The target is the mitochondrial metalloendopeptidase OMA1 from Pectinidae, possibly just one domain of it: MEQYKDSRLPATHPLYQPLLRVAKRLLIANQDLPILTELKWKLSIVEDSALNAFVLPTGHVFFTTAMLNLIENEDQLAVVFAHEMAHAVCSHAIETLSKSQFLDYCIIFFMTAIWTMIPSDGIAIITQYFMEKVMHYTFTLTFSRELEEEADVVGLEMAAKACYDVREGSVLWKRMMMVRDLTGAKGLEFTSTHPSNEHRVSTMEQLMPKVIDIRDKCDCPKLPDIDPRIRAKVIQKKVENVVIARKAGQNLALVPMVTSTGKIVQPQK

The starting design is a 73-residue minibinder: MPAHEIYERVEEVFQYIIDKYGANKLRSIANLWNPAGGVLVIIFFGDGSDLDLPVYDEDDVDELYDMVDEALQ

Predicted complex (target, then binder):
Amino acid sequence: MEQYKDSRLPATHPLYQPLLRVAKRLLIANQDLPILTELKWKLSIVEDSALNAFVLPTGHVFFTTAMLNLIENEDQLAVVFAHEMAHAVCSHAIETLSKSQFLDYCIIFFMTAIWTMIPSDGIAIITQYFMEKVMHYTFTLTFSRELEEEADVVGLEMAAKACYDVREGSVLWKRMMMVRDLTGAKGLEFTSTHPSNEHRVSTMEQLMPKVIDIRDKCDCPKLPDIDPRIRAKVIQKKVENVVIARKAGQNLALVPMVTSTGKIVQPQK
Amino acid sequence: MPAHEIYERVEEVFQYIIDKYGANKLRSIANLWNPAGGVLVIIFFGDGSDLDLPVYDEDDVDELYDMVDEALQ
Repeated sequence: MEQYKDSRLPATHPLYQPLLRVAKRLLIANQDLPILTELKWKLSIVEDSALNAFVLPTGHVFFTTAMLNLIENEDQLAVVFAHEMAHAVCSHAIETLSKSQFLDYCIIFFMTAIWTMIPSDGIAIITQYFMEKVMHYTFTLTFSRELEEEADVVGLEMAAKACYDVREGSVLWKRMMMVRDLTGAKGLEFTSTHPSNEHRVSTMEQLMPKVIDIRDKCDCPKLPDIDPRIRAKVIQKKVENVVIARKAGQNLALVPMVTSTGKIVQPQK
Repeated sequence: MPAHEIYERVEEVFQYIIDKYGANKLRSIANLWNPAGGVLVIIFFGDGSDLDLPVYDEDDVDELYDMVDEALQ
């Protein structure tokens, strides 16, 4: 929160429209999950070249502009959004923080508030310090592989119930792996906080028949005939060949590139 | 209208539904605050239907009451 406070996009920015549309559709389709109605959801877009998306335990979801530029369509957006909602629904930030220093900060805040409850200026200062620490730890959390897999399951089910093409989830994670492989992971805070992309793609593919079946049971429109994973596989192979050639010391004239806004493009000749 | 006032008015709608139509008619209410200062309110009814309305001001709250009455009549 405080780290990104000065770089948040204004409310009128057109990038908010697809986020609001996706969030609404996910909430409506998943009304059987009580925690979705207990949280007061909020959205913020932060202008940042780092590829990141995250959620506070309170239901405040953040996307960087770089992450939104990597995302090709609303199906991919919905999978990322649902994945972040799943972390909040499953209380993963609280679970991770309870195993770390977060509990110590909560105890300090509680003890300090009791000690100083008479001076209102002292309470305001302590509250600001505590909230700053909570936001810092929440923004930099790295979830275990097991928690990421749980968020993948819950998030894909949420997206399927909302009739999104959940196959696009595999495509998006492959795109993130390509960015990591081409750039050496610089600026990829999302993969630092959500590790193990290769394993996650494999896990998503194992889940895919189940989540497509869930989608079919929801009277959803027919999935597109052309599977988006086919094109993603071709591009992934090209990126893998570039990485292998670089390790062997070869110079390749035409290689995929990552722009400063996070977009994957072919270089011009 | 500040977001906390919108939330308070939405809680009044929640209670209105319970008082007038019965608790079995209301399942839950979801909220989505947007940076423009409004709150998207989504009401889930006991029969599985839903309605939604972005609420910015008192006129929107009045419309929310009208929509609820129309849905539950």

The site combines a helical surface of the target, including L20, A23, K24, L27 and I28, with the strand running from W41 to L43. The binder's first strand pairs with that strand through backbone hydrogen bonds to W41, while its second and third strands reach the helical surface. Every structure and outcome here is computed, and none rests on a measurement.

## Candidate 1: D50Y

How does D50Y affect the predicted favourability of binding? It goes up sharply.

In the binder's third strand, D50 only grazes target I28, whereas tyrosine rests against it. An aromatic ring probably covers this hydrophobic side chain better than a short carboxylate can. Elsewhere, binder R27 gains contact with target Q31, and binder N34 loses target L20. This candidate becomes the working design.

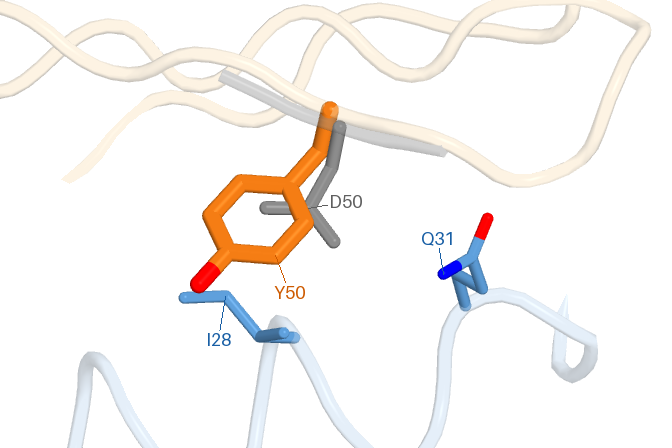
D50Y is shown with the old side chain in gray, the new one in orange, and target I28 and Q31 in blue. These views use one predicted model apiece and draw its polar contacts as dashes; only those that persist from model to model count as bonds in the text.

## Candidate 2: P35E

If we make P35E, do we lose affinity? Yes, predicted affinity falls steeply.

The binder's loop proline touches target A11, Y16 and L20, but glutamate keeps only A11. Binder L32 also loses target L43. A flexible, charged side chain seems a poor substitute for a compact ring on this largely nonpolar patch, and P35 stays.

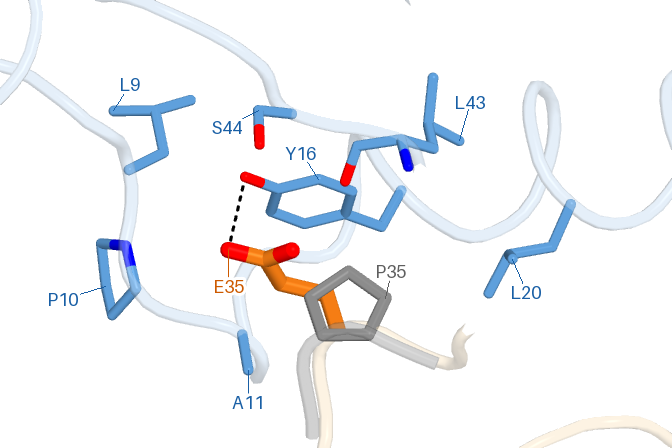
P35E is shown near target A11, Y16, L20 and L43.

## Candidate 3: W33F and D52Y

Does the variant with W33F and D52Y bind more tightly than the working design? No, it is predicted to bind far less tightly.

Binder W33 hydrogen-bonds to the backbone of target W41 and lies against K42, while binder D52 forms a salt bridge with target K24. The variant cannot be placed reliably, so its contacts are unknown. Tyrosine cannot form that salt bridge, but neither change is tested alone, and both are dropped.

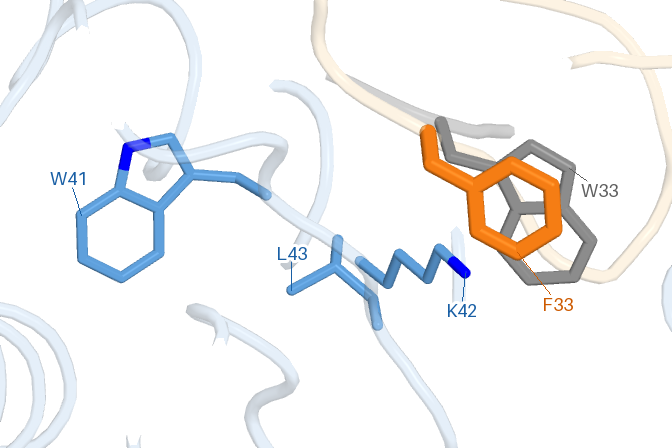
W33F is overlaid on the earlier design's pose beside target W41, K42 and L43.

## Candidate 4: Y7W and Y50M

Do Y7W and Y50M make a better, worse or equivalent binder? The prediction is a much worse binder.

In the binder's first helix, tryptophan keeps tyrosine's contact with target K40 and adds K42. Binder M50 still touches target I28, but binder A30 and F44 both lose target T37. Those losses, or the missing ring at position 50, may outweigh the added contact. Both tyrosines stay.

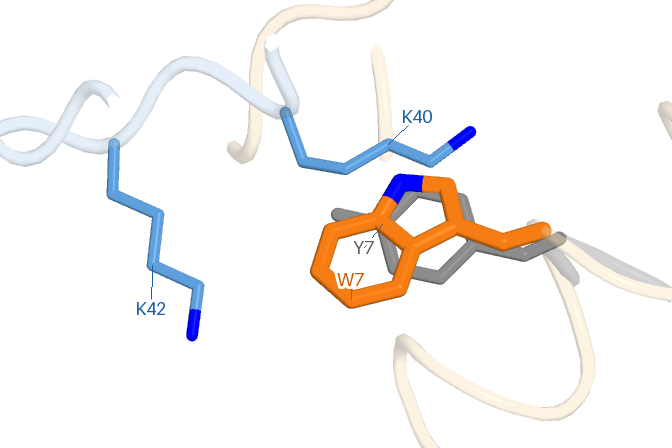
Y7W is shown with target K40 and K42.

## Candidate 5: A30T

Does A30T raise predicted binding? It doesn't; it lowers it greatly.

A30, in the binder's first strand, sits against target T37. With threonine there, no dependable bound arrangement emerges. Threonine generally suits strands, so the likelier problem is that its branched, polar side chain does not fit where a methyl group does. Alanine is retained.

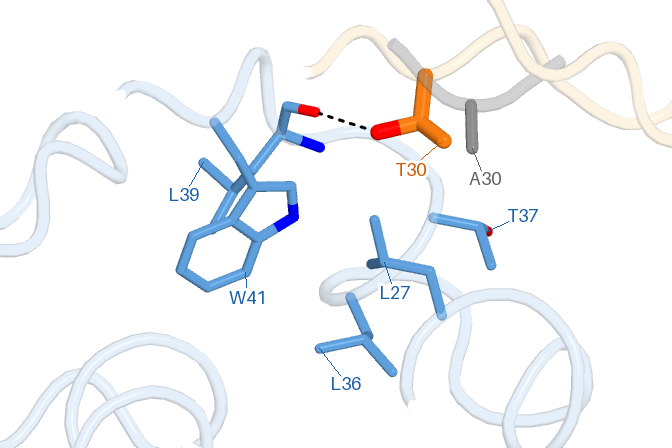
A30T is shown among target L27, T37, L39 and W41.

## Candidate 6: R27T, S28H and L32I

Would ordering R27T, S28H and L32I together give us a better binder? No, a far worse one is expected.

All three lie in the binder's first strand. Threonine gives up arginine's hydrogen bond to target Q31, while histidine keeps serine's contact with target T37 and adds a hydrogen bond. Isoleucine retains target A23, W41 and L43 but exchanges L20 for K24 and L27. The lost bond or the shifted packing could be responsible, and none of the changes is kept.

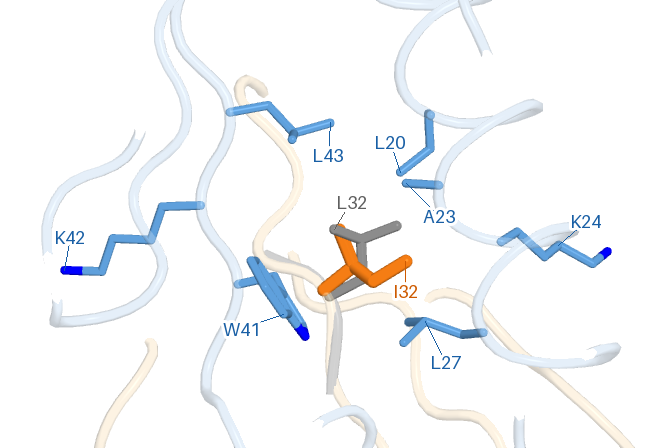
L32I is shown with target L20, A23, K24, L27, W41 and L43.

## Candidate 7: F14R, N24D and L51I

What do F14R, N24D and L51I do to the computed favourability of binding? It goes up.

These binder positions lie in the first helix, a loop and the third strand, respectively, and none touches the target consistently before or after. Binder N34 regains target L20, while binder A30 loses target T37. The contacts do not explain the gain. All three changes enter the working design.

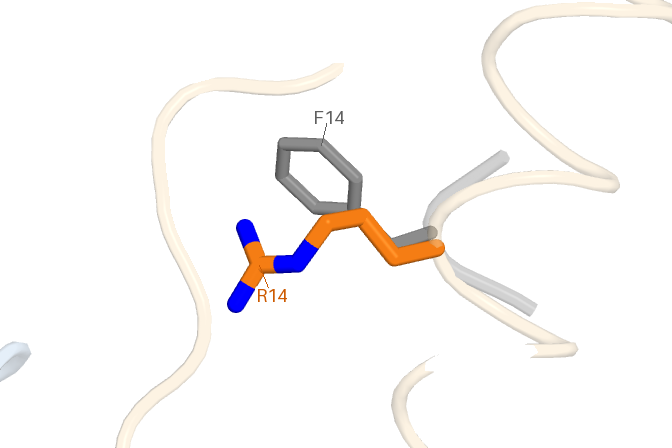
F14R is shown with no target residue near enough to draw.

## Candidate 8: P35W

Does P35W cost us affinity? No, predicted affinity is roughly kept.

The binder's proline touches target A11 and Y16, whereas tryptophan meets L20 and K24. Binder N34 switches from target L20 to A11, binder S28 trades packing for a hydrogen bond at target T37, and binder R27 loses its packing against target Q31. The gains and losses appear to cancel, and the working design keeps proline.

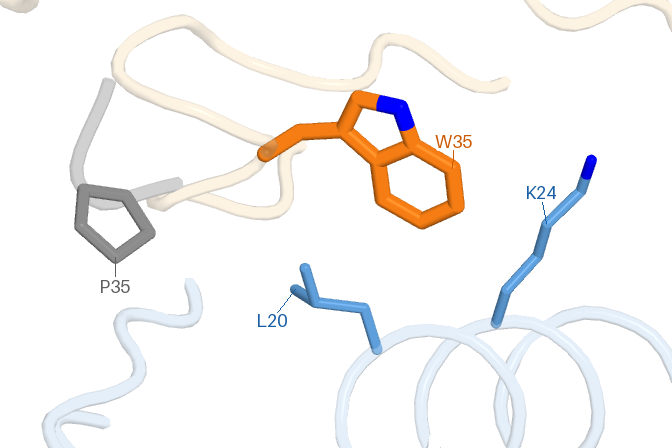
P35W is shown near target L20 and K24, with the old binder overlaid on the new pose.

## Candidate 9: P35M and L40F

With P35M and L40F, does the binder hold the target more tightly? No, modelled binding is much weaker.

Methionine keeps target A11 but swaps Y16 for L43. In the binder's second strand, L40 lies against target K24, while phenylalanine finds no lasting contact. Binder A30 regains target T37, and binder R27 loses its packing against target Q31. A looser loop or the lost contact at position 40 may be to blame. Neither change is carried forward.

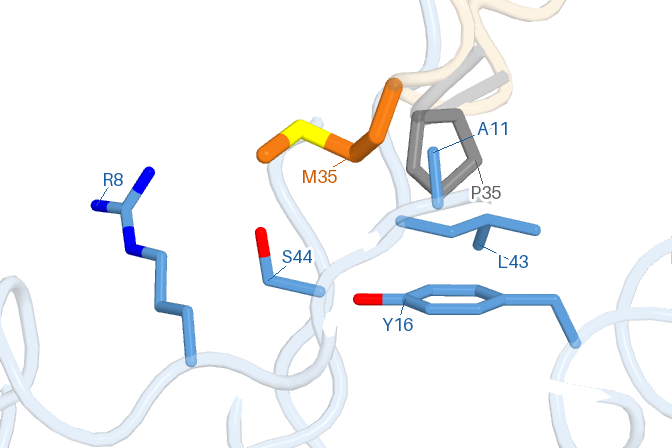
P35M is shown with target A11, Y16 and L43.

## Candidate 10: R27K and W33E

Is the binder with R27K and W33E better, worse or equivalent? It is predicted to be better.

Lysine preserves the hydrogen bond to target Q31, though not arginine's packing. Glutamate preserves both the backbone bond to target W41 and the contact with K42, whose positive charge it may complement. In the binder, P35 gains target L20 as N34 loses it, and A36 gains target A11. Charge pairing is plausible, but the credit cannot be divided between the changes. Both join the working design.

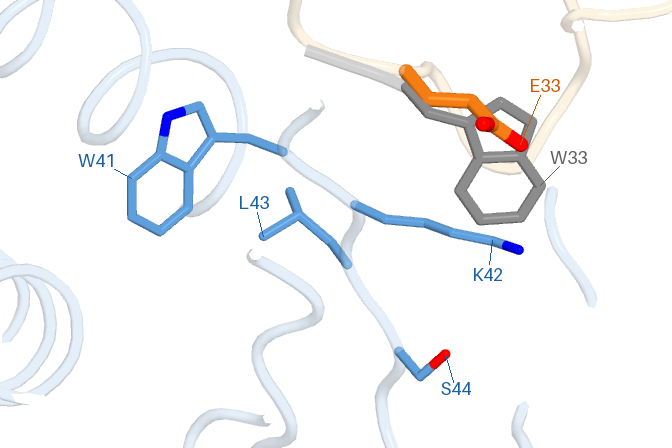
W33E is shown beside target W41, K42, L43 and S44.

## Candidate 11: S28T, L32E and L40K

Do S28T, L32E and L40K strengthen binding? They don't; predicted binding drops severely.

Binder S28 touches target T37, binder L40 touches target K24, and binder L32 nestles among target L20, A23, W41 and L43. The variant has no trustworthy placement. Burying glutamate in that hydrophobic pocket is probably costly, and lysine may repel target K24, though neither effect is isolated. The working design is unchanged.

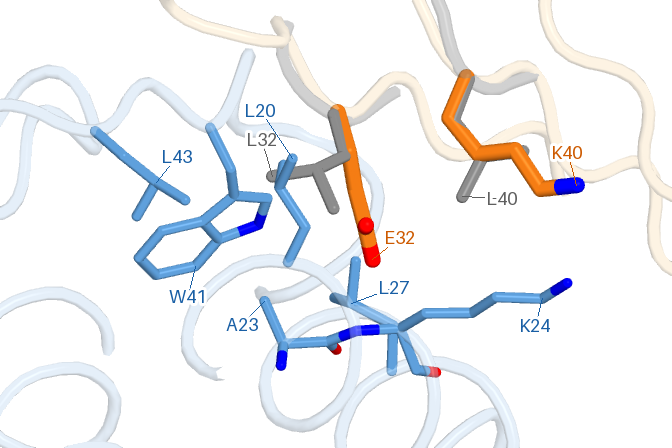
L32E and L40K are overlaid on the earlier design's pose near target L20, A23, K24, W41 and L43.

## Candidate 12: S28R

Would ordering S28R improve on the binder we have? No, an equivalent one is expected.

Arginine keeps serine's contact with target T37, reaches target P34 and hydrogen-bonds to the backbone of target Q31. The cost of immobilising and desolvating a long, charged side chain may offset these additions. Serine stays.

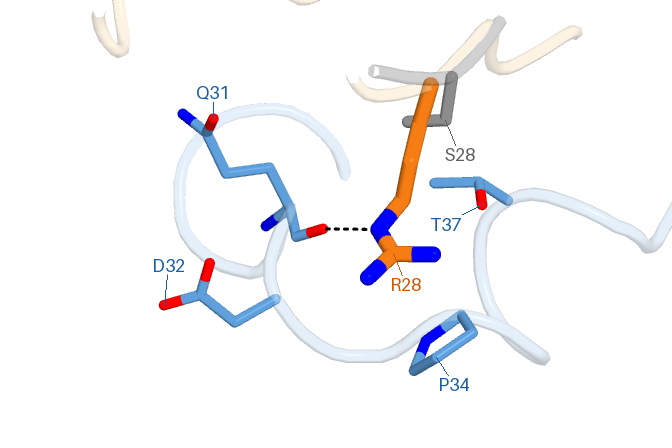
S28R is shown with target Q31, D32, P34 and T37.

## Candidate 13: K27R and N31Q

How do K27R and N31Q alter the favourability of binding? In the prediction, it is essentially unaffected.

Either basic residue at binder position 27 hydrogen-bonds to target Q31. Binder position 31 bonds to target W41 through its backbone, which glutamine supplies just as asparagine does. The flat result hints that W33E mattered more than R27K in candidate 10. Neither K27R nor N31Q is adopted.

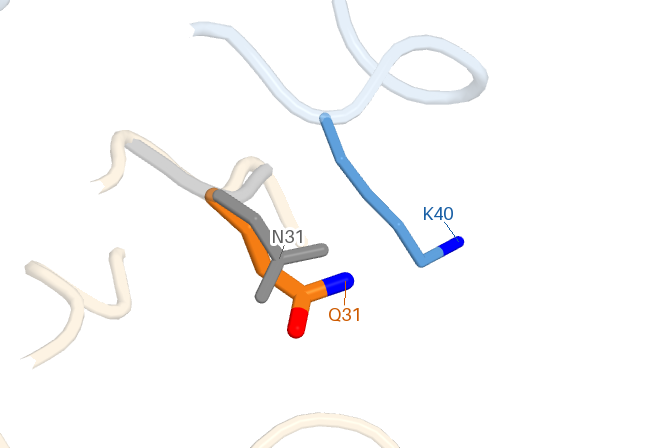
N31Q is shown next to target K40.

## Candidate 14: S28N, L32P and F44E

If we make S28N, L32P and F44E, do we give up affinity? Yes, computed affinity falls a long way.

In the working design, S28 meets target T37, L32 fills the hydrophobic pocket, and F44 in the second strand covers target I28, Q31 and T37. The variant's position on the target is uncertain. Proline lacks a backbone NH and may distort the pairing strand, while glutamate would put a charge beside target I28. All three changes are discarded.

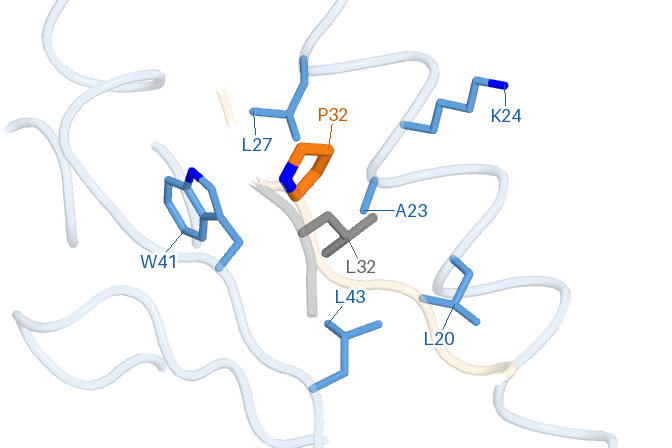
L32P is overlaid on the earlier design's pose among target L20, A23, W41 and L43.

## Candidate 15: D52I and P54T

Does the variant with D52I and P54T bind more tightly than the working design? No, it is predicted to bind about as tightly.

Isoleucine replaces the salt bridge to target K24 with packing, perhaps along the lysine's hydrocarbon stem. Binder position 54, also in the third strand, has no persistent contact either way, and binder I42 loses target L27. The salt bridge therefore looks replaceable here, but the working design keeps D52 and P54.

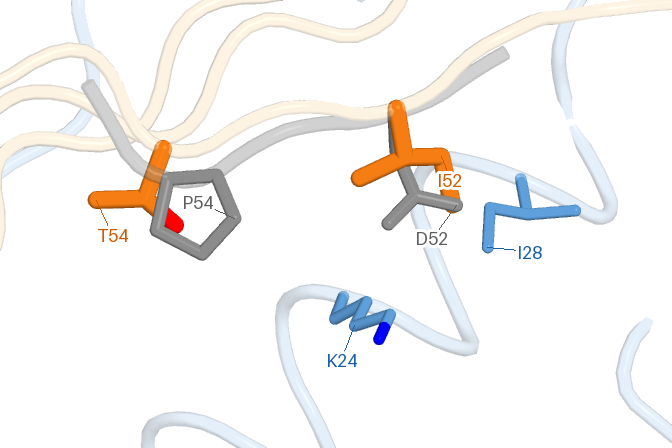
D52I and P54T are shown with target K24 and I28.

## Candidate 16: L32Y

Does L32Y yield a better, worse or equivalent binder? The prediction is a worse binder.

Tyrosine keeps leucine's contacts with target L20, A23, W41 and L43 and adds L27. Binder D52 gains packing against target K24, while binder A36 loses target A11. The larger ring and its hydroxyl may suit the pocket less well despite touching more of it. Leucine stays.

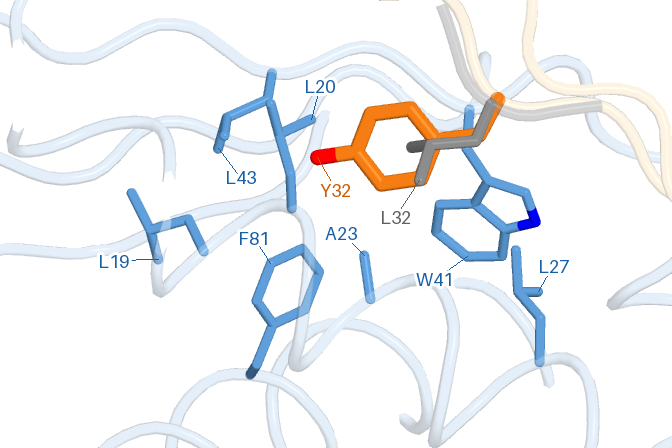
L32Y is shown among target L20, A23, L27, W41 and L43.

## What the predictions favor

The best design overall is candidate 10, which carries F14R, N24D, R27K, W33E, D50Y and L51I. Its interface is modelled with confidence, and it is predicted to bind far better than the start.

Its sequence is: MPAHEIYERVEEVRQYIIDKYGADKLKSIANLENPAGGVLVIIFFGDGSYIDLPVYDEDDVDELYDMVDEALQ

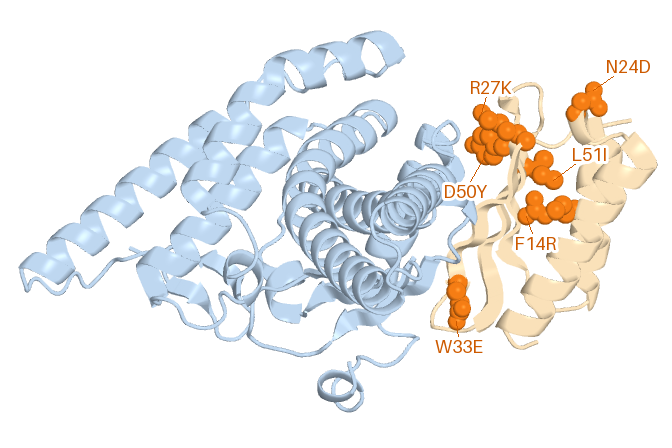
The final complex shows the target in pale blue and the binder in pale orange, with side chains that differ from the start as orange spheres.

The predictions favor a binder strand that pairs with target W41 through the backbone at positions 31 and 33. Along it, they prefer a small alanine at 30 against target T37 and leucine at 32 in the hydrophobic pocket. Glutamate at 33 appears to suit target K42, and either lysine or arginine at 27 can bond to target Q31.

On the helical surface, the clearest gain comes from tyrosine at binder position 50 against target I28. Binder L40, I42 and F44 supply further nonpolar cover, though none is varied alone. Proline suits binder position 35, with tryptophan about equal, while position 28 tolerates arginine and 52 appears to accept isoleucine.

Single changes argue against threonine at 30, tyrosine at 32 and glutamate at 35. Combined changes caution, less conclusively, against charge at 32, 40 or 44 and proline within the pairing strand. Throughout, the predictions favor side chains whose size and polarity match the local surface, and extra contacts alone do not ensure a gain.